Nanobody mutations against a DUF3024 domain-containing protein

Target, a DUF3024 domain-containing protein from Gammaproteobacteria: MSFEGFMAISEFEVFKVEKAAKQFCLNKNNPFPPEQLYIDYRMEDQTLYFLEVRPKWDDPTLKTEFPVAKFIYIKKDKVWKLYWPRQNSKWQQYAPDGINQHLEPLFKIVSEDLKGCFWG

Starting nanobody (VHH): QVQLQESGGGLVQAGGSLRLSCAASGSLSRYVAAGWYRQAPGKEREFVAAIIVTGTTEYADSVKGRFTISRDNAKNTVYLQMNSLKPEDTAVYYCAVKRRLFGRFKYWGQGTQVTVSS

A model of the two together, with the target as the first chain:
Amino acid sequence: MSFEGFMAISEFEVFKVEKAAKQFCLNKNNPFPPEQLYIDYRMEDQTLYFLEVRPKWDDPTLKTEFPVAKFIYIKKDKVWKLYWPRQNSKWQQYAPDGINQHLEPLFKIVSEDLKGCFWG
Amino acid sequence: QVQLQESGGGLVQAGGSLRLSCAASGSLSRYVAAGWYRQAPGKEREFVAAIIVTGTTEYADSVKGRFTISRDNAKNTVYLQMNSLKPEDTAVYYCAVKRRLFGRFKYWGQGTQVTVSS
């Protein structure tokens, strides 16, 4: 038996995260550009990424991914922290409202992008 | 931030050609799209042409068939080949890039003057 404070995020919680992320990407991609240029997600351990997927300039059969946003789950506090990629590729925590128990308010921050951090 | 430098403008007779260049201070492959806009005296800045990372191009109706946008990743440069120029094409031409698919063209050069005489 795993105690909640020391557990990795459960398979059920990962499923819920991926379902929400998939819906975000579907909404963002509609109505849309060619299949070679789209928004996608990746869930790795306790980290969710949103990515812009583009064809590689010198070989369009290959893809390049540009990170848009990162969400890290903090098990102890049961919160998500939102990060944005600076142009030097370093991740910076979003402030002041980039921490939430739920992903949906953080997804709204990314979608609205009032500070130009994610799509600017 | 990226810096963009246009060149290749000048005075040309109607029916002539010019090739505009836009050199970027960083890798153009980091931007999803590049484009050209123009502004004639007393008019609003208007779209001319764009190219996106997929290779797809778009042109304003007024320049279709006469202008060609292209890019060279090795040189970090975007081009606008302008053929069959008309006096109506007289304007300052601006290069711009867009970083993200759902962003706007936000990074602009200083512009280069194109003047087409009859």

The starting nanobody covers a site made of strands and loops. Its CDR3 lies against the target's Lys28, Phe32, Leu37, Ile39, Trp119 and Gly120, and forms backbone hydrogen bonds to the target's strand residues Glu52 and Arg54. CDR1 also reaches Arg54, CDR2 rests on the target's Leu37 and Pro55, and both loops join framework Arg71 and Asn73 around the target's Trp57. Residues are numbered sequentially along each chain, not by an antibody scheme.

Every structure and binding effect here is a computed estimate, and none has been measured. Each mutant changes one nanobody residue in the incumbent, the best design so far, and is compared with it.

1. Arg100His changes a CDR3 residue that touches the target's Val68 and Trp119 and hydrogen-bonds to the backbone of Pro67, while sitting near the like charge of the target's Arg54. Computed binding is essentially unchanged, and the starting design remains the incumbent. Histidine keeps Trp119, touches Phe66 and hydrogen-bonds to Glu52, but gives up Pro67 and Val68. The new contacts and the relief from charge repulsion may roughly pay for what is lost.

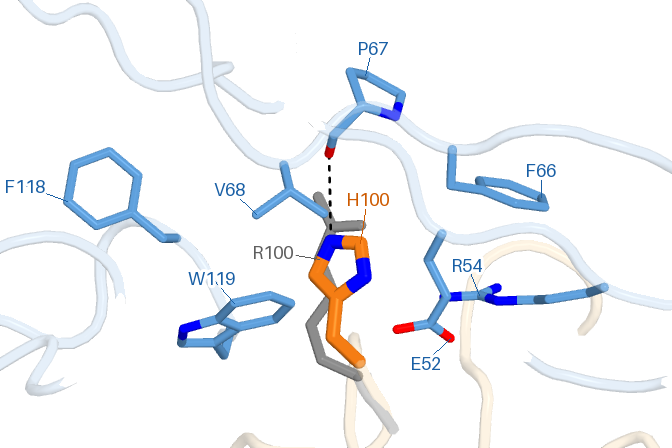
Arg100His with the old side chain in gray, the new one in orange, and target residues including Glu52, Arg54, Phe66 and Trp119 in blue. Here and below, any dashes link polar atoms that lie close in one sampled model; some don't hold up in repeat predictions, and the text doesn't count them.

2. Thr54Ile replaces a small polar CDR2 residue that lies against the target's Leu37 and Pro55. The mutation is predicted to stabilize the complex, and this mutant becomes the incumbent. Isoleucine keeps Pro55 and trades Leu37 for Phe32 and Gln36. The nanobody's Ile52 and Leu101 now meet the target's Phe32 as well, although a few contacts elsewhere lapse. Swapping a hydroxyl for hydrocarbon while keeping the branched shape probably helps a nonpolar cluster form around that ring.

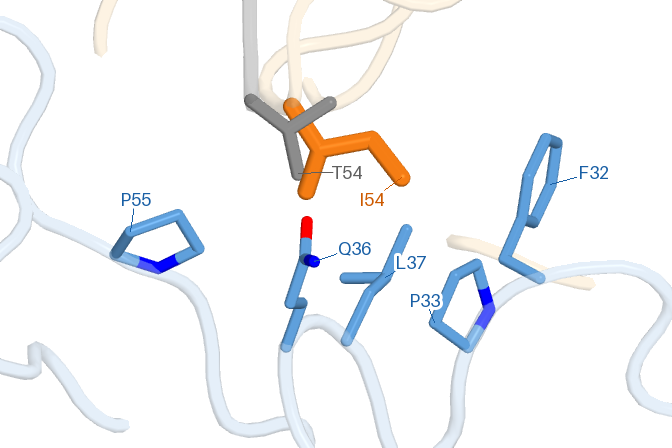
Thr54Ile beside the target's Phe32, Gln36, Leu37 and Pro55.

3. Leu101Tyr alters a CDR3 residue whose side chain meets the target's Phe32 and Leu37 and whose backbone hydrogen-bonds to Glu52. The modelled interaction gets much weaker. Tyrosine preserves the backbone bond and the Leu37 contact but touches Pro34 instead of Phe32. The nanobody's Ile52 and Ile54 also lose Phe32, which suggests that the long, rigid ring breaks up the cluster.

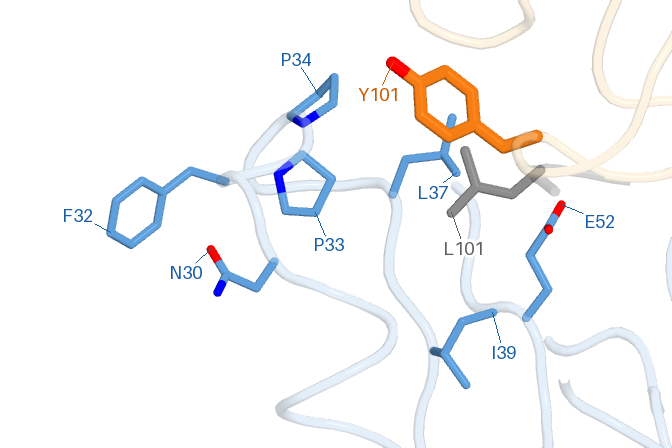
Leu101Tyr with the target's Phe32, Pro34, Leu37 and Glu52.

4. Phe102Tyr adds a hydroxyl to the CDR3 ring nestled among the target's Lys28, Asn29, Asn30, Ile39 and Trp119. The predicted effect is neutral, so the incumbent stays. Tyrosine retains these contacts and adds hydrogen bonds to the backbone of the target's Asn29 and Asn30. A hydroxyl must shed water to make such bonds, which may explain why they bring no net gain.

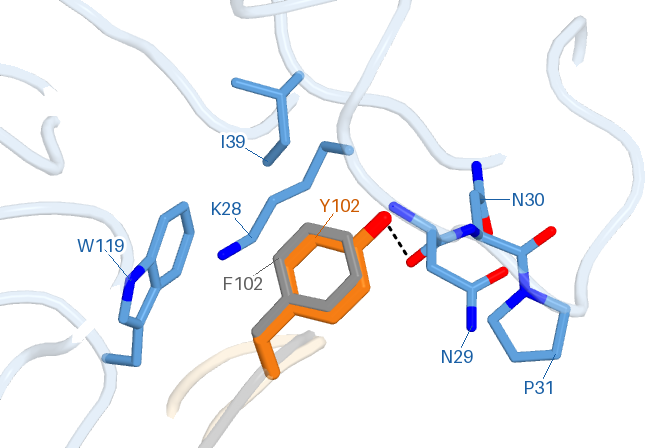
Phe102Tyr among the target's Lys28, Asn29, Asn30, Ile39 and Trp119.

5. Phe102Gly removes that same side chain, which spans the target's Lys28 to Asn30 stretch, Ile39 and Trp119. This mutant is a far poorer predicted binder. It has no reliable docked arrangement from which to read contacts. Glycine would leave the pocket empty and make CDR3 more flexible, and either could account for the loss.

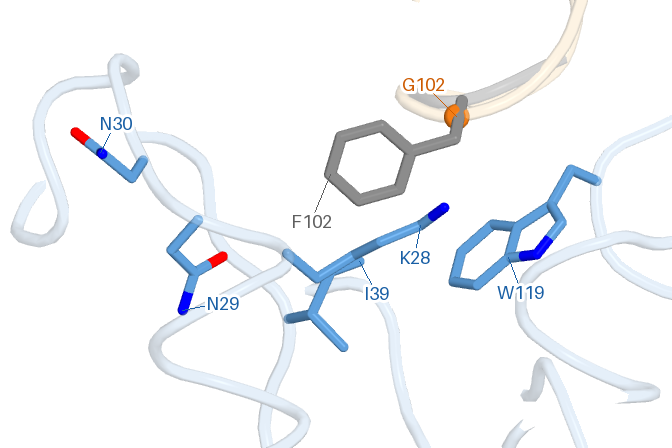
Phe102Gly and the target's Lys28, Asn29, Asn30, Ile39 and Trp119.

6. Ile54Trp puts the largest side chain where the nanobody's isoleucine touches the target's Phe32, Gln36 and Pro55. Computed binding goes down sharply, and the nanobody can no longer be placed with confidence. Since isoleucine improves on threonine here and tryptophan falls far short, the position seems to want nonpolar character within a size limit.

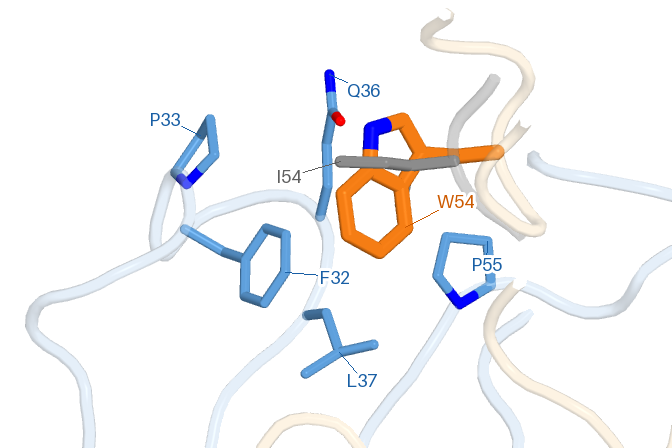
Ile54Trp next to the target's Phe32, Gln36, Leu37 and Pro55.

7. Ser29Leu enlarges a CDR1 residue that rests on the target's Trp57. The mutation is predicted to destabilize the complex severely. Leucine still touches Trp57, but the backbone hydrogen bond to the target's Arg54 passes from the nanobody's Arg30 to Leu29. The extra bulk appears to push CDR1 out of register, outweighing any benefit of a greasier neighbour for the tryptophan.

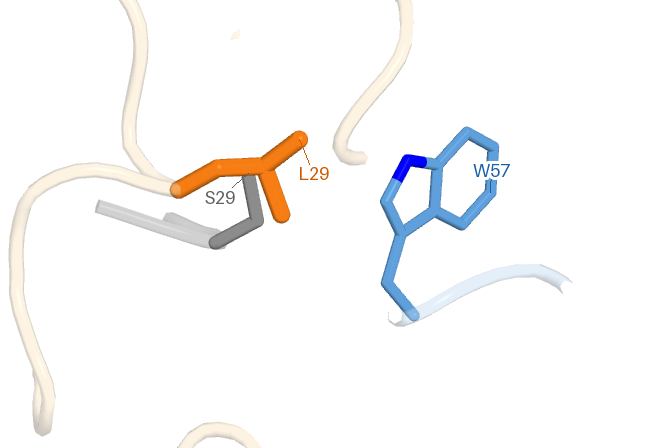
Ser29Leu with the target's Trp57.

8. Phe102Met offers a flexible nonpolar chain in place of the CDR3 ring that contacts the target's Lys28, Asn29, Asn30, Ile39 and Trp119. The predicted effect is strongly negative, with no dependable binding mode. Tyrosine is tolerated here while methionine and glycine are not, so the pocket probably needs a broad, flat aromatic ring and not just something hydrophobic.

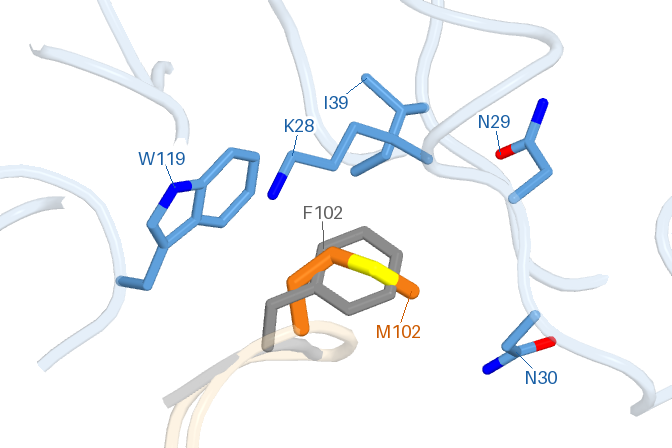
Phe102Met amid the target's Lys28, Asn29, Asn30, Ile39 and Trp119.

9. Arg99Ser shortens a CDR3 residue that touches the target's Gly120 and hydrogen-bonds through its backbone to the target's Arg54. The modelled interaction gets weaker. Serine keeps the backbone bond but cannot reach Gly120. That residue ends the target sequence, so the arginine's charge may also be useful near a terminal carboxylate, though no such salt bridge is seen.

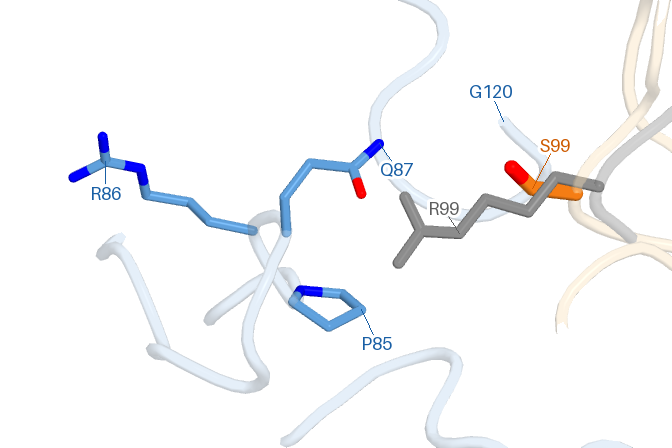
Arg99Ser near the target's Pro85, Arg86, Gln87 and Gly120.

10. Gly103Gln adds a side chain at a CDR3 position that only grazes the target's Trp119. The mutant is a much poorer predicted binder, and its placement on the target is uncertain. So faint a contact does not explain the loss. Glycine permits backbone angles that other residues resist, and it may be needed for the turn that presents the nanobody's Phe102.

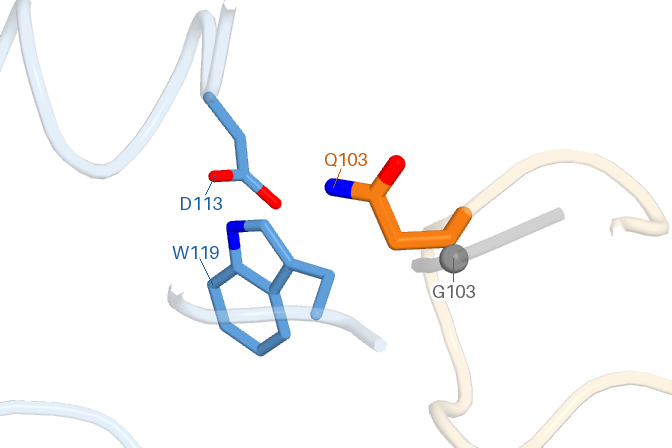
Gly103Gln with the target's Asp113 and Trp119.

11. Ile52Leu moves a methyl branch on a CDR2 residue that leans on the target's Phe32. Computed binding goes down. Leucine makes only glancing contact with Phe32 and Leu37. The nanobody's Ile54 also loses Phe32, and its Phe102 loses the target's Asn29 and Asn30. With size and polarity unchanged, side-chain shape is the likely cause.

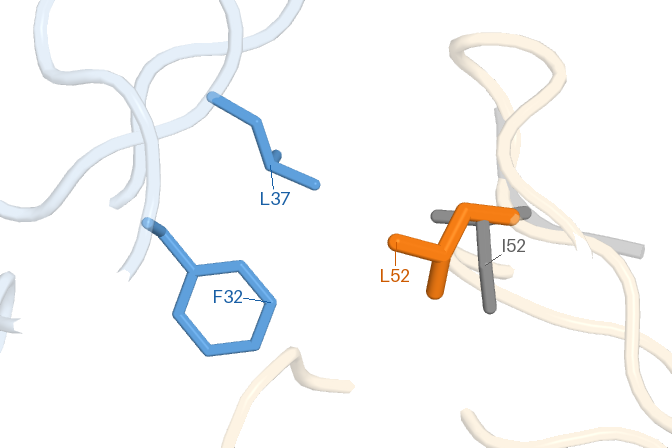
Ile52Leu beside the target's Phe32 and Leu37.

12. Leu101Ile makes the opposite swap in CDR3, where leucine touches the target's Phe32 and Leu37 and bonds through its backbone to Glu52. Predicted binding holds level, and the incumbent is retained. Isoleucine keeps those interactions and adds packing against the target's Tyr38 and Glu52, while the nanobody's Ile54 slips off Phe32. This position seems to accept either medium-sized aliphatic residue, in contrast to tyrosine.

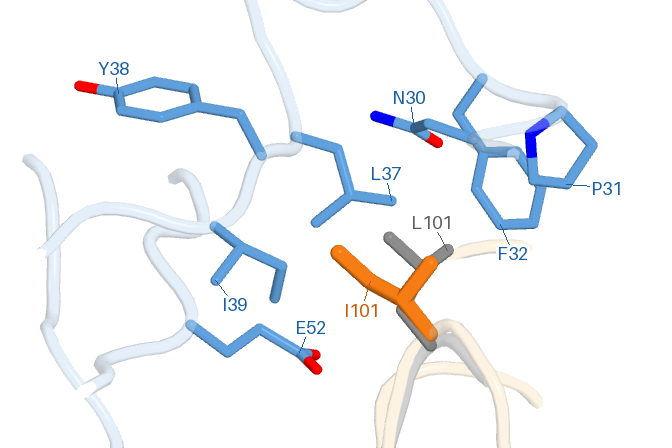
Leu101Ile with the target's Phe32, Leu37, Tyr38 and Glu52.

13. Ser29Met places a long, unbranched side chain at the CDR1 position beside the target's Trp57. The mutation is predicted to destabilize the complex greatly, and no well-defined complex emerges. Flexible methionine fares badly just as branched leucine does, which points to a shortage of room or a need for serine's hydroxyl.

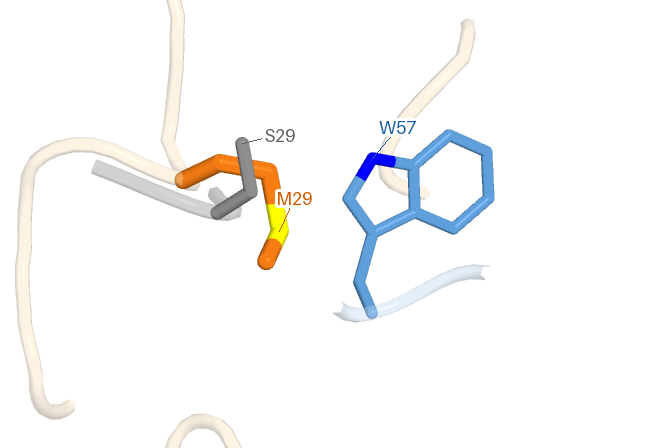
Ser29Met next to the target's Trp57.

14. Tyr107Arg changes a residue at the end of CDR3 that hydrogen-bonds to the target's Gln87. The predicted effect is positive, and the mutant takes over as incumbent. The arginine has no lasting contact with the target. The gains appear in CDR1, where Leu28 meets the target's Trp57, and Ser29 touches Lys56 and forms a backbone hydrogen bond with Trp57. Framework Asn73 loses its Trp57 contact. The benefit therefore looks indirect, perhaps a small change in how the nanobody sits.

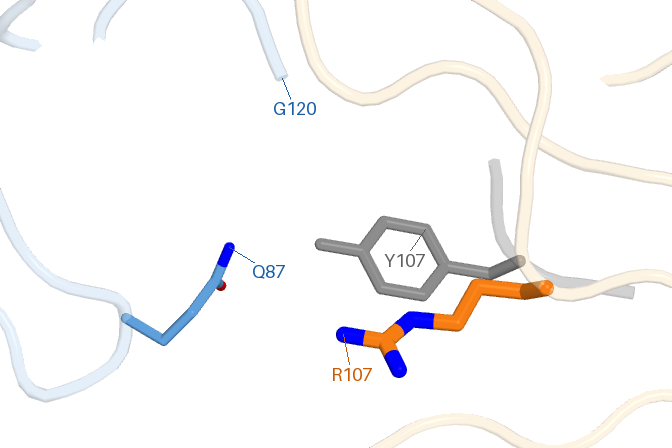
Tyr107Arg near the target's Gln87 and Gly120.

15. Arg30Asn shortens and neutralizes a CDR1 residue that touches the target's Phe66 and makes a backbone hydrogen bond to the target's Arg54. The modelled interaction gets stronger, so this mutation joins Thr54Ile and Tyr107Arg in the incumbent. Asparagine keeps both interactions, and the contacts alone do not explain the gain. Removing a positive charge near the target's Arg54 could help, as could having a shorter chain to immobilize.

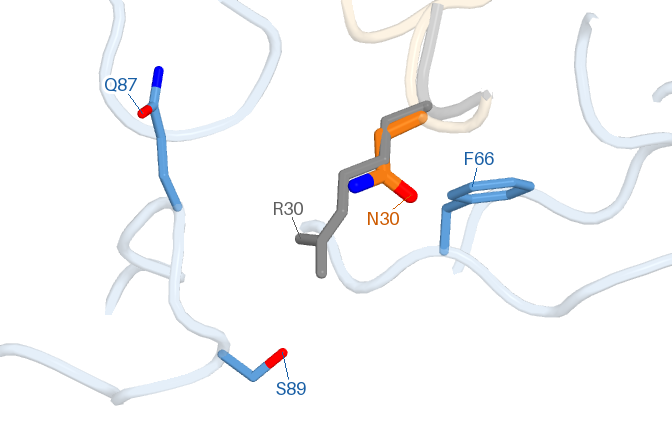
Arg30Asn with the target's Phe66, Gln87 and Ser89.

16. Arg100Ser trims a CDR3 residue that now lies against the target's Glu52, Phe66 and Trp119. It also hydrogen-bonds to the backbones of Pro67 and Trp119 and remains near the target's Arg54. The mutant is a poorer predicted binder. Of these contacts, serine keeps only the packing on Trp119, and small gains elsewhere do not compensate. Histidine's earlier tie suggests that reach and hydrogen bonding matter more here than charge.

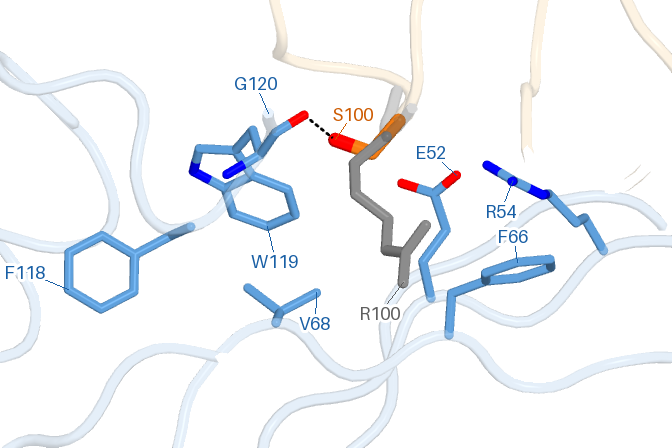
Arg100Ser among the target's Glu52, Arg54, Phe66 and Trp119.

17. Phe102Tyr is repeated in the updated incumbent, whose phenylalanine touches the target's Lys28, Asn29, Ile39 and Trp119. Computed binding again stays about the same, and phenylalanine is kept. Tyrosine preserves the packing and hydrogen-bonds to the backbone of the target's Asn29. In both backgrounds, the ring appears to do the work and the hydroxyl is merely tolerated.

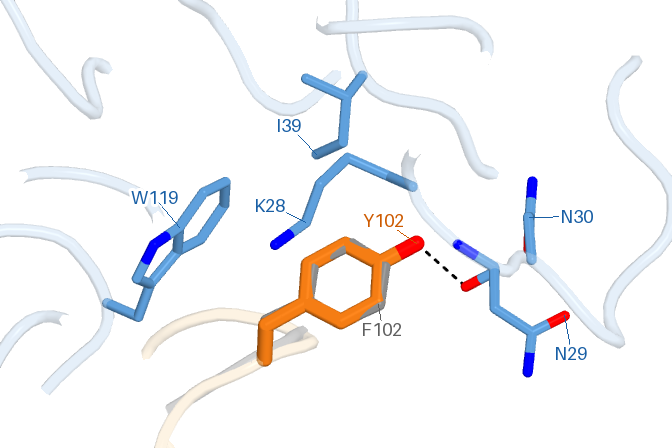
Phe102Tyr with the target's Lys28, Asn29, Asn30, Ile39 and Trp119.

The best design overall is Arg30Asn/Thr54Ile/Tyr107Arg, a far better predicted binder than the starting nanobody, with a confidently modelled interface.

Its sequence: QVQLQESGGGLVQAGGSLRLSCAASGSLSNYVAAGWYRQAPGKEREFVAAIIVIGTTEYADSVKGRFTISRDNAKNTVYLQMNSLKPEDTAVYYCAVKRRLFGRFKRWGQGTQVTVSS

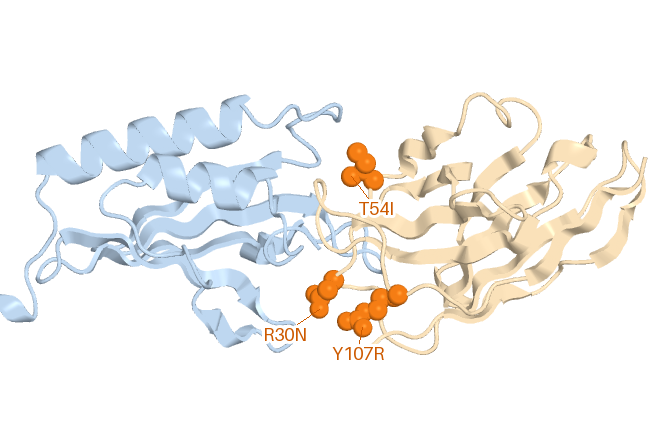
The whole final complex, with the target in pale blue, the nanobody in pale orange, and side chains that differ from the start as orange spheres.

On this target, the predictions favor an aromatic ring, phenylalanine or tyrosine, at nanobody position 102, between the target's Lys28, Asn29, Ile39 and Trp119, with glycine beside it at 103. They also favor a compact aliphatic cluster around the target's Phe32 and Leu37, made of isoleucine at nanobody positions 52 and 54 and leucine or isoleucine at 101.

Nanobody residues 30, 99 and 101 hold the target's Arg54 and Glu52 through backbone hydrogen bonds. Along this stretch the predictions prefer neutral asparagine to arginine at 30, a long arginine at 99, and arginine or histidine at 100. Near the target's Lys56 and Trp57 they favor a small serine at nanobody position 29. Arginine is preferred to tyrosine at 107, apparently for indirect reasons.

The changes predicted to cost most are bulky residues at nanobody positions 29, 54 and 101, loss of the ring at 102, and glutamine in place of Gly103. Leucine at 52 and serine at 99 or 100 carry smaller predicted penalties, and extra hydrogen bonds from position 102 bring no computed gain.